User: The target is ribonuclease P protein component 4, an archaeal subunit of the enzyme that trims precursor tRNA, and the binder is a nanobody.

Target: MREERQRALRLVKKVLDFAETIHPEDSEKAVEAVRIAMRIAQKTRLRLPTYLRRRFCRKCGTPWTGPSTVSVRVRGNRATHVVVRCKKCGHTRRFYALKKRGKHPNPPS

Starting nanobody: EVQLVESGGGVVQPGGSLRLSCAASGSIFKYGDMAWYRQAPGKQRELVALIMGFGAGSSADSVKGRFTISRVNAKDTVYLQMNSLRPEDTALYYCYMWDLGYDGGGDYWGQGTLVTVSS

A model of the two together, with the target as the first chain:
């Protein structure tokens, strides 16, 4: 089970790298590759680490490769949060939206 | 394990420019979300700018149009270009990275680099 998930993780990384590489030339194939990666994780019960989940839109499968595919906006008059919007499908996510209720970044004194 | 080292701080006159650098070590830098924070004496720490792991970012409203965040993953480095500096920009500037790995250990902070804007 641990070995299967490790193999699946390596495969998911390769498939996502492929998707990013081909996206400028064939966006439909790139989206298909992302969906394949999601299915591999589902079938093997692999929980993707957050840095991999942030490489694509979870709704439509568009790889997030920069400002042409995704917009980012910093908001925070009370707590820092980030609004991320997929430019392909409009799906919006908020990250780091802990309005002083949860973890708040502090440097060491 | 990630270590963040800031550089580029100093003393500059109003209207001047500085570029801050944050060098990161560790295998997850190219995927990590990074930010610059600042804290002036007697004030609360505030976010200055944020950049996502693959290059999309934004500056906070207080510095929008004057400060630009960027990253060069080949150098494991995030930059803050600060233009049109004002005395109120005087602060200790910190590089920060969210832990986006498996276990979500601690957040990672640099030790800070001082920027002083005075005539």
């Amino acid at each position: 089970m641990r070995e299967e998930r490790q193999r699946a993780l390596r495969l998911v990384k390769k498939v996502l790298d492929f998707a990013e590489t081909i996206h400028p030339e064939d966006s439909e194939k790139a989206v298909e590759a992302v969906r394949i990666a999601m299915r591999i994780a589902q079938k093997t019960r692999l929980r993707l680490p957050t840095y991999l989940r942030r490489r694509f839109c979870r709704k439509c499968g568009t790889p997030w490769t920069g400002p042409s595919t995704v917009s980012v906006r910093v908001r925070g008059n009370r707590a820092t949060h980030v609004v991320v919007r997929c430019k392909k499908c409009g799906h919006t996510r908020r990250f780091y939206a802990l309005k002083k209720r949860g973890k708040h970044p502090n440097p060491p004194s | 394990e990630v270590q963040l080292v800031e550089s580029g701080g100093g003393v500059v006159q109003p209207g001047g420019s500085l570029r801050l650098s944050c060098a990161a070590s560790g295998s997850i830098f190219k995927y990590g979300d990074m930010a610059w924070y600042r804290q002036a004496p007697g004030k609360q720490r505030e976010l200055v700018a944020l950049i996502m792991g693959f290059g999309a970012g934004s500056s906070a409203d207080s510095v929008k149009g004057r400060f630009t965040i960027s990253r060069v993953n080949a150098k494991d480095t995030v930059y803050l270009q600060m233009n049109s500096l004002r005395p109120e920009d005087t602060a200790l500037y910190y590089c920060y990275m969210w832990d986006l790995g498996y276990d979500g250990g601690g957040d990672y902070w640099g030790q800070g680099t001082l920027v002083t804007v005075s005539s």

What is the site like?

Reply: It spans a helical stretch, a strand surface rich in valine and the target's C-terminal tail. The nanobody's CDR1 and CDR3 meet the helical part, CDR2 covers the strands, and framework residues reach the tail. Its Asp33 forms a salt bridge with target Arg54. Numbering runs sequentially along each chain, without an antibody scheme.

Every structure and outcome here is a prediction, and none comes from a binding measurement.

User: Each round changes the incumbent, the best design so far. What happens with S59G/G106D?

Reply: Ser59 in CDR2 only grazes target Val74, and Gly106 in CDR3 has no lasting contact. The pair ranks about level with the starting design, which stays the incumbent. Neither new residue engages the target, which may explain the small effect, although a few CDR3 contacts disappear.

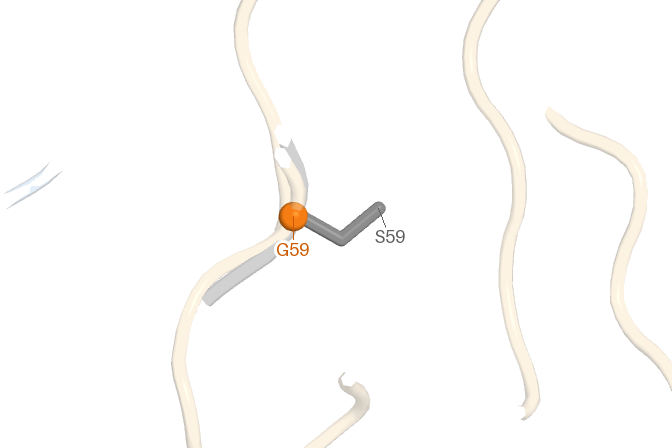
The S59G change has no target residue near enough to draw; close-ups show old side chains in gray, new ones in orange and target residues in blue. The close-ups each come from a single predicted structure, whose polar contacts are dashed; the discussion ignores those that don't recur across predictions.

User: What about G101L?

Reply: Gly101 in CDR3 brushes target Pro49 and Thr50. With leucine there, the design ranks worse. Leu101 does rest against target Tyr51, but binder Trp98 loses target Tyr96. The loop may need glycine's small size or backbone freedom more than an added hydrophobic contact.

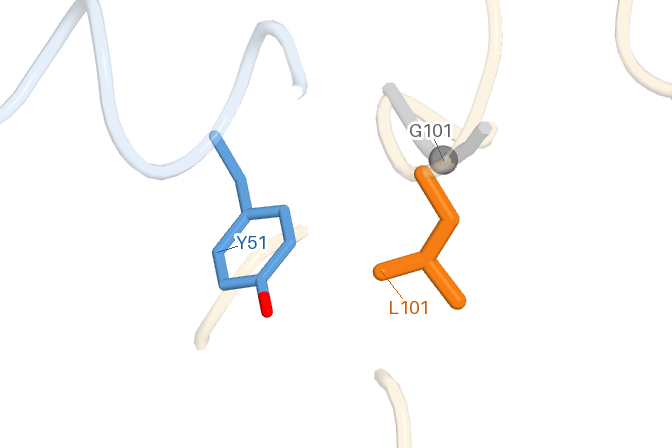
G101L is shown beside target Tyr51.

User: How does Y31L fare?

Reply: Tyr31 in CDR1 lies against target Tyr51 and Arg55. This change ranks worse. Leucine keeps only a faint touch on Arg55, and binder Leu100 loses its hold on target Thr50. A flat aromatic ring probably suits those two target side chains better than a shorter, branched group.

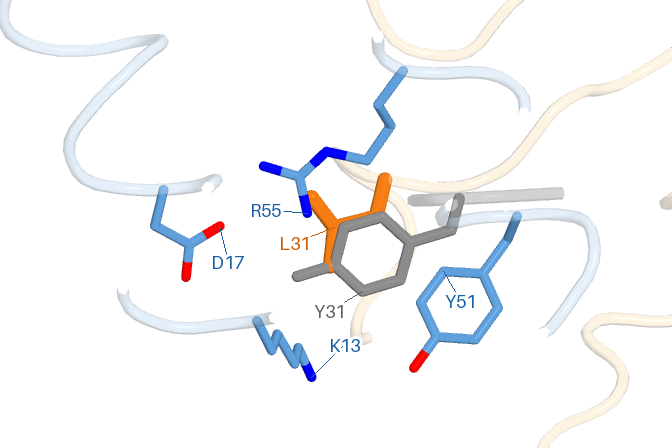
Y31L appears with target Lys13, Asp17, Tyr51 and Arg55.

User: And Y102W?

Reply: Tyr102 in CDR3 sits against target Pro49. The tryptophan version ranks worse. It keeps Pro49 and reaches target Leu9, but binder Leu100 lets go of target Thr50, backbone hydrogen bond included. Accommodating the larger ring may pull the loop out of place.

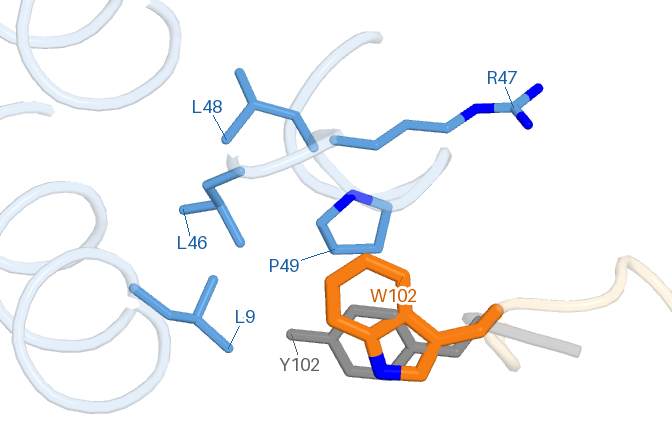
Y102W is drawn with target Leu9, Leu46, Arg47, Leu48 and Pro49.

User: What does L100F do?

Reply: Leu100 in CDR3 nestles against target Thr50 and Tyr51 and makes backbone-to-backbone hydrogen bonds with both. Phenylalanine ranks worse. It only skims those residues, and the hydrogen bonds are gone. The bulky ring likely keeps the two backbones from approaching closely.

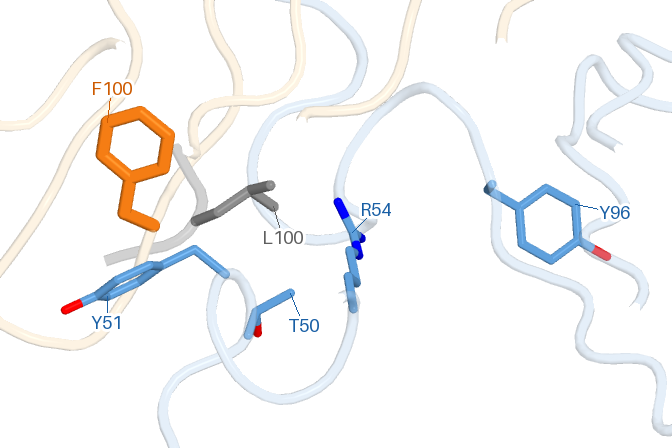
L100F is shown among target Thr50, Tyr51, Arg54 and Tyr96.

User: How about G57Q?

Reply: Gly57 in CDR2 makes marginal contact with target Val72. The result ranks worse than the incumbent. Glutamine is just as marginal there. Binder Leu50 gains target Val72 and Val74, while binder Leu100 loses side-chain contact with target Thr50, so the contacts offer no clear explanation.

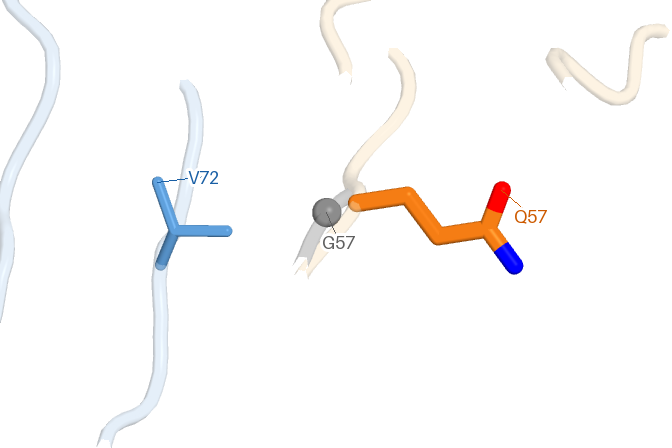
G57Q appears next to target Val72.

User: What comes of D107E?

Reply: Asp107 in CDR3 lightly touches target Pro105. Lengthening it makes the design rank worse. Glutamate gains a hydrogen bond to the backbone of target Lys99, but binder Leu100 loses its backbone bonds to target Thr50 and Tyr51. That looks like a poor trade, even with the charge preserved.

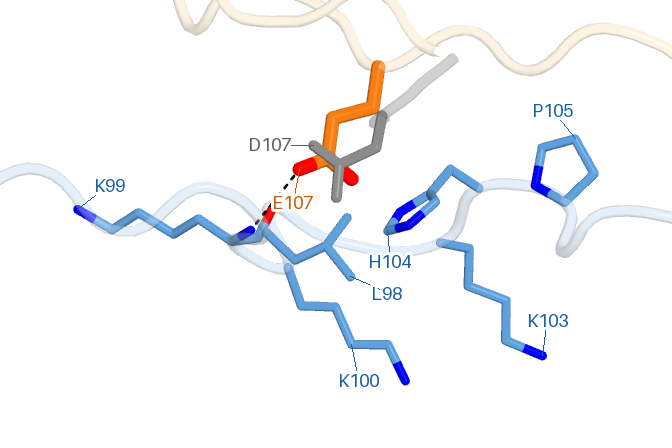
D107E is drawn with target Leu98, Lys99, Lys100, Lys103, His104 and Pro105.

User: And Y31N?

Reply: This replaces the CDR1 tyrosine that leans on target Tyr51 and Arg55. Asparagine ranks worse. It keeps Tyr51 but not Arg55, and binder Leu100 slips off target Thr50, though binder Asp99 gains a salt bridge with target Arg54. Both smaller replacements fall short, suggesting that the ring's broad surface matters.

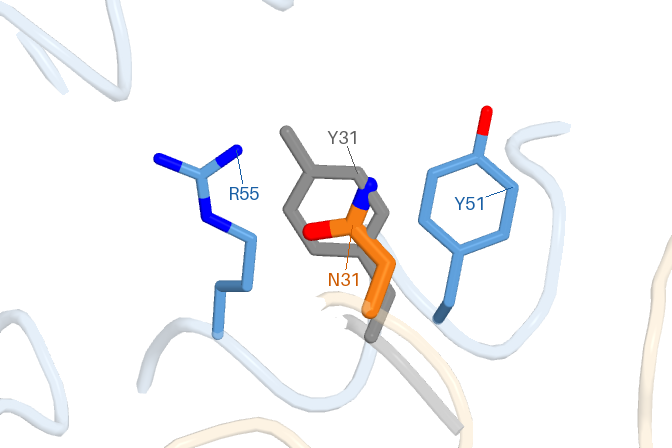
Y31N is shown with target Tyr51 and Arg55.

User: What happens with D103I?

Reply: Asp103 in CDR3 has no persistent contact with the target. The design ranks better and becomes the incumbent. Isoleucine makes no lasting contact either, but neighbouring Tyr102 moves from target Pro49 to Tyr51, and binder Tyr31 loses target Arg55. Any benefit is probably indirect, perhaps through the shape of the loop.

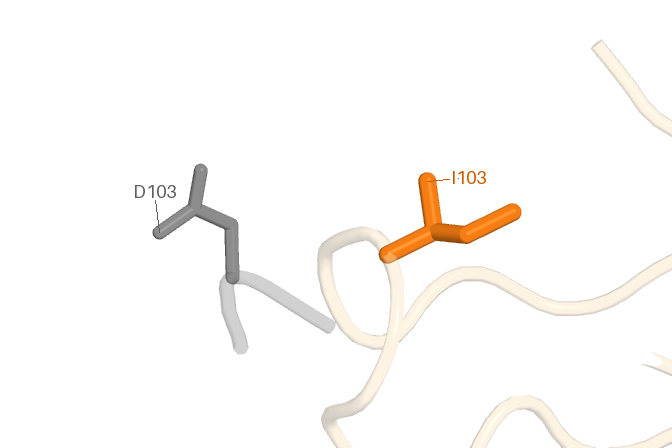
D103I is shown with the old binder laid onto the new pose and no target residue near enough to draw.

User: How does G105A do?

Reply: Gly105 in CDR3 just brushes target Arg101. Adding a methyl group leaves the design ranking worse. Alanine has no stable contact, and binder Tyr37 loses target Leu98, although binder Tyr31 regains target Arg55. Loop flexibility could be the issue, but the contacts do not settle it.

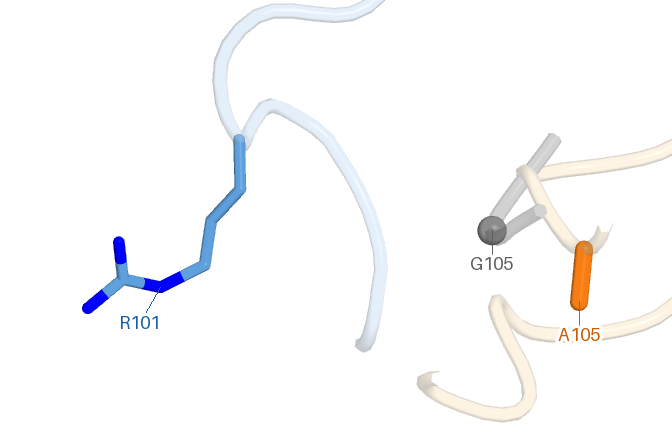
G105A appears near target Arg101.

User: What about S59M?

Reply: Ser59 in CDR2 still only grazes target Val74. Methionine ranks worse. The longer side chain finds no lasting partner, and binder Met52 loses target Arg54 while binder Tyr96 gains target Leu98. It may simply add hydrophobic bulk where there is nothing to bury it against.

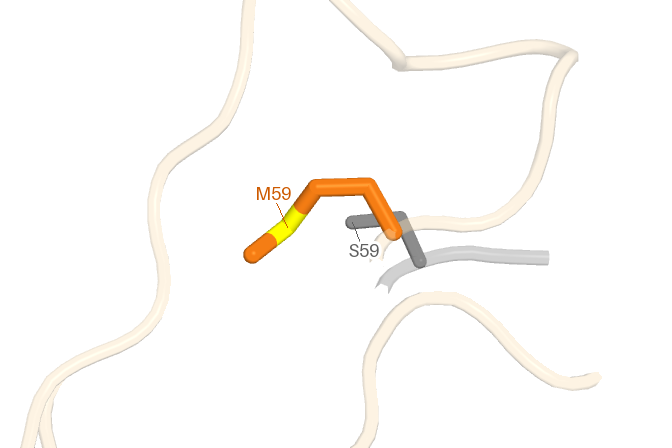
S59M is shown with no target residue close enough to include.

User: And L100G/G104R?

Reply: In the incumbent's CDR3, Leu100 touches target Thr50, Tyr51 and Arg54 and bonds to Tyr51 through its backbone, while Gly104 has no regular partner. Together the changes rank better, and both are carried forward. Gly100 keeps the backbone bond, and Arg104 makes no lasting contact. The pose shifts, bringing binder Asp33 and Ala35 against target Leu98, with Asp33 also bonding to its backbone. Removing the leucine may let the nanobody settle differently, but neither change is tested alone, so neither can take the credit.

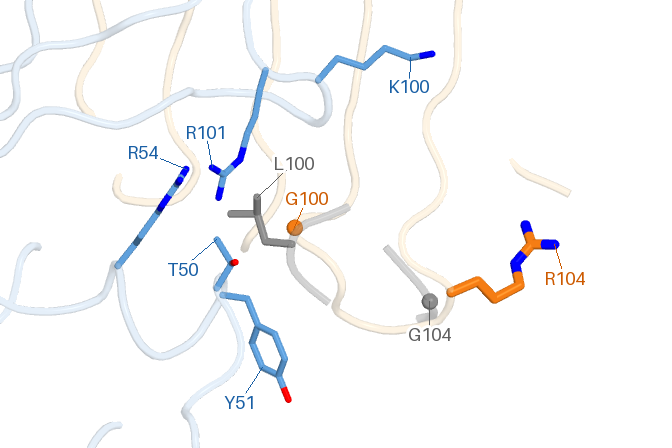
L100G/G104R is drawn with target Thr50, Tyr51, Arg54, Lys100 and Arg101.

User: What does Y102S do?

Reply: Tyr102 in CDR3 now rests on target Tyr51. With serine, the design ranks far worse. The short side chain hardly reaches Tyr51, the pose moves, and binder Asp33 and Ala35 lose target Leu98. Since tryptophan also fell short earlier, tyrosine seems about the size needed to brace this loop.

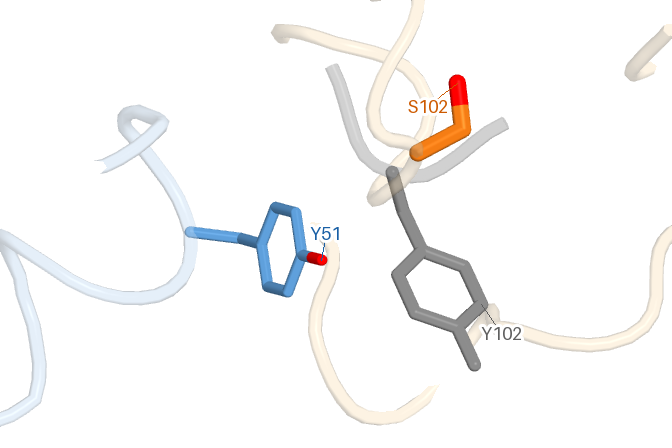
Y102S appears beside target Tyr51.

User: How does M52F fare?

Reply: Met52 in CDR2 contacts target Arg54, Val72 and Ala97. Phenylalanine ranks better, giving a new incumbent. It keeps Arg54 and Val72 and trades Ala97 for target Val82, Val84 and Leu98. Binder Gly100 also gains a backbone bond to target Thr50, though some other contacts with Leu98 fade. The rigid ring probably fills this hydrophobic patch more fully than flexible methionine.

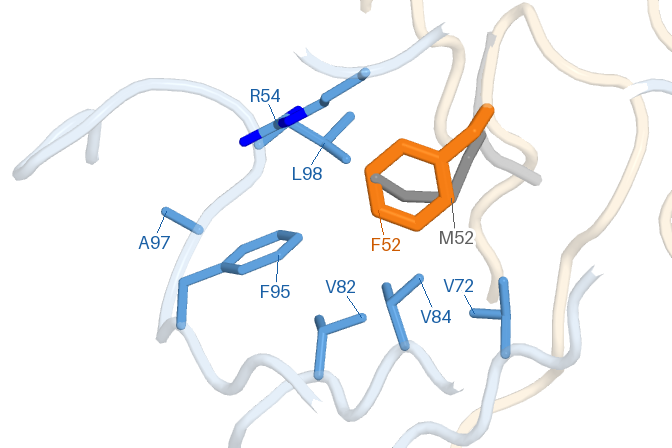
M52F is shown among target Arg54, Val72, Val82, Val84, Phe95, Ala97 and Leu98.

User: What about L50F/G57S?

Reply: Both lie in CDR2, where Leu50 sits against target Val74 and Val82 and Gly57 skims target Val72. The combination ranks far worse. Phe50 keeps only Val82, and Ser57 adds no real contact. Binder Asp33 and Phe52 lose target Leu98, and binder Phe54 loses its backbone bond to target Gly66. CDR2 seems to be unseated, though this round cannot say by which change.

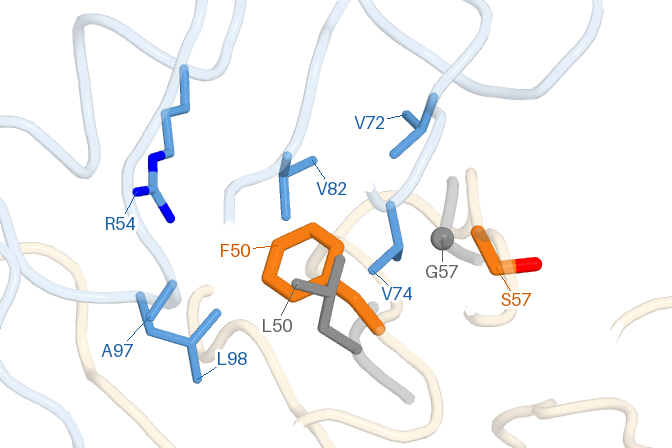
L50F/G57S is drawn with target Arg54, Val72, Val74, Val82, Ala97 and Leu98.

User: And L50F alone?

Reply: It replaces the same leucine lying on target Val74 and Val82. On its own it ranks worse, by less than the pair. Phe50 touches Val82 and target Ala97 but gives up Val74, and binder Asp33 and Phe52 again lose target Leu98. A ring here probably crowds Phe52. The milder drop suggests that G57S adds a cost of its own, consistent with the result for G57Q.

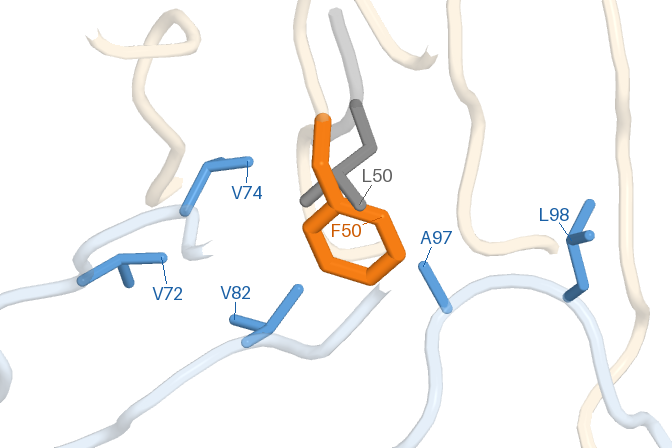
L50F appears with target Val72, Val74, Val82, Ala97 and Leu98.

User: What happens with G101S?

Reply: Gly101 in CDR3 is in faint contact with target Pro49 and Tyr51. Serine ranks far worse. It has no lasting contact, binder Gly100 loses its backbone bond to target Thr50, and binder Phe52 and Trp98 lose target Leu98. With both leucine and serine unfavorable, the loop may need a backbone shape that glycine adopts most easily.

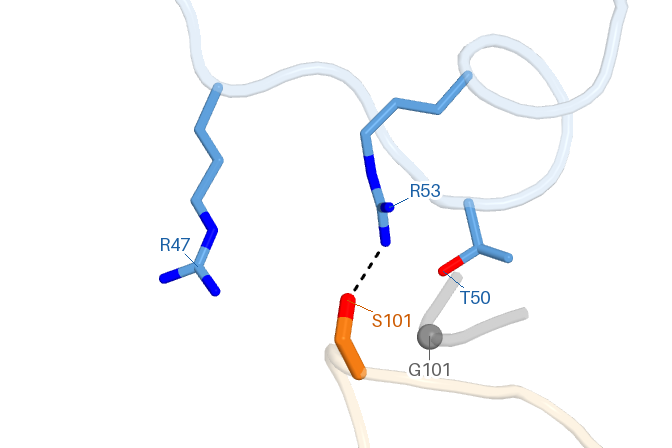
G101S is shown with target Arg47, Thr50 and Arg53, with the old binder laid onto the new pose.

User: Which design is best overall?

Reply: The one carrying M52F/L100G/D103I/G104R. It ranks far better than the start, and its interface is predicted with confidence.

Final nanobody: EVQLVESGGGVVQPGGSLRLSCAASGSIFKYGDMAWYRQAPGKQRELVALIFGFGAGSSADSVKGRFTISRVNAKDTVYLQMNSLRPEDTALYYCYMWDGGYIRGGDYWGQGTLVTVSS

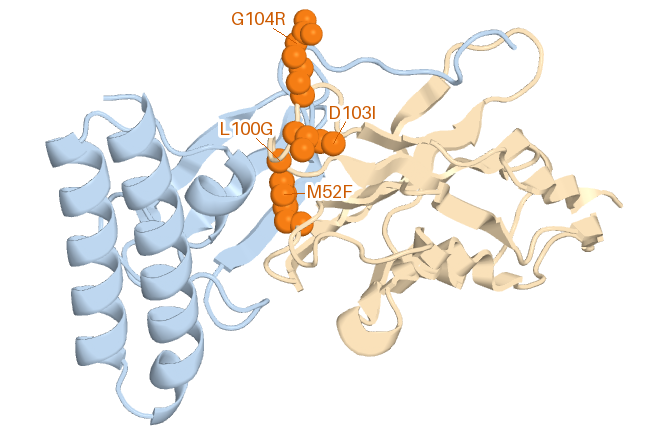
The final complex has the target in pale blue and the binder in pale orange, with side chains that differ from the start as orange spheres.

User: What does this target want from a binder?

Reply: The predictions favor close hydrophobic cover of its strands. Binder Phe52 spans target Val72, Val82, Val84 and Leu98, binder Phe54 covers target Trp64, Val70, Val72 and Val84, and the leucines at binder positions 47 and 50 meet target Val74.

Near the helix, they favor a CDR3 backbone that bonds to target Thr50 and Tyr51. The best design has glycines at binder positions 100 and 101, with Tyr102 against Tyr51. Tyrosine is also preferred at position 31, and isoleucine over aspartate at 103, apparently indirectly. Binder Asp33 and Asp107 form salt bridges with target Arg54 and Lys99, binder Tyr96 and Trp98 flank target Leu98, and framework Arg45 and Trp109 hold the target's tail.

The predictions disfavor phenylalanine at binder positions 50 and 100, methionine at 59, glutamate at 107, resizing Tyr102, and replacing the glycines at 57, 101 and 105. A new contact tends not to pay when it disturbs the backbone pairing at the helix or the packing around target Leu98.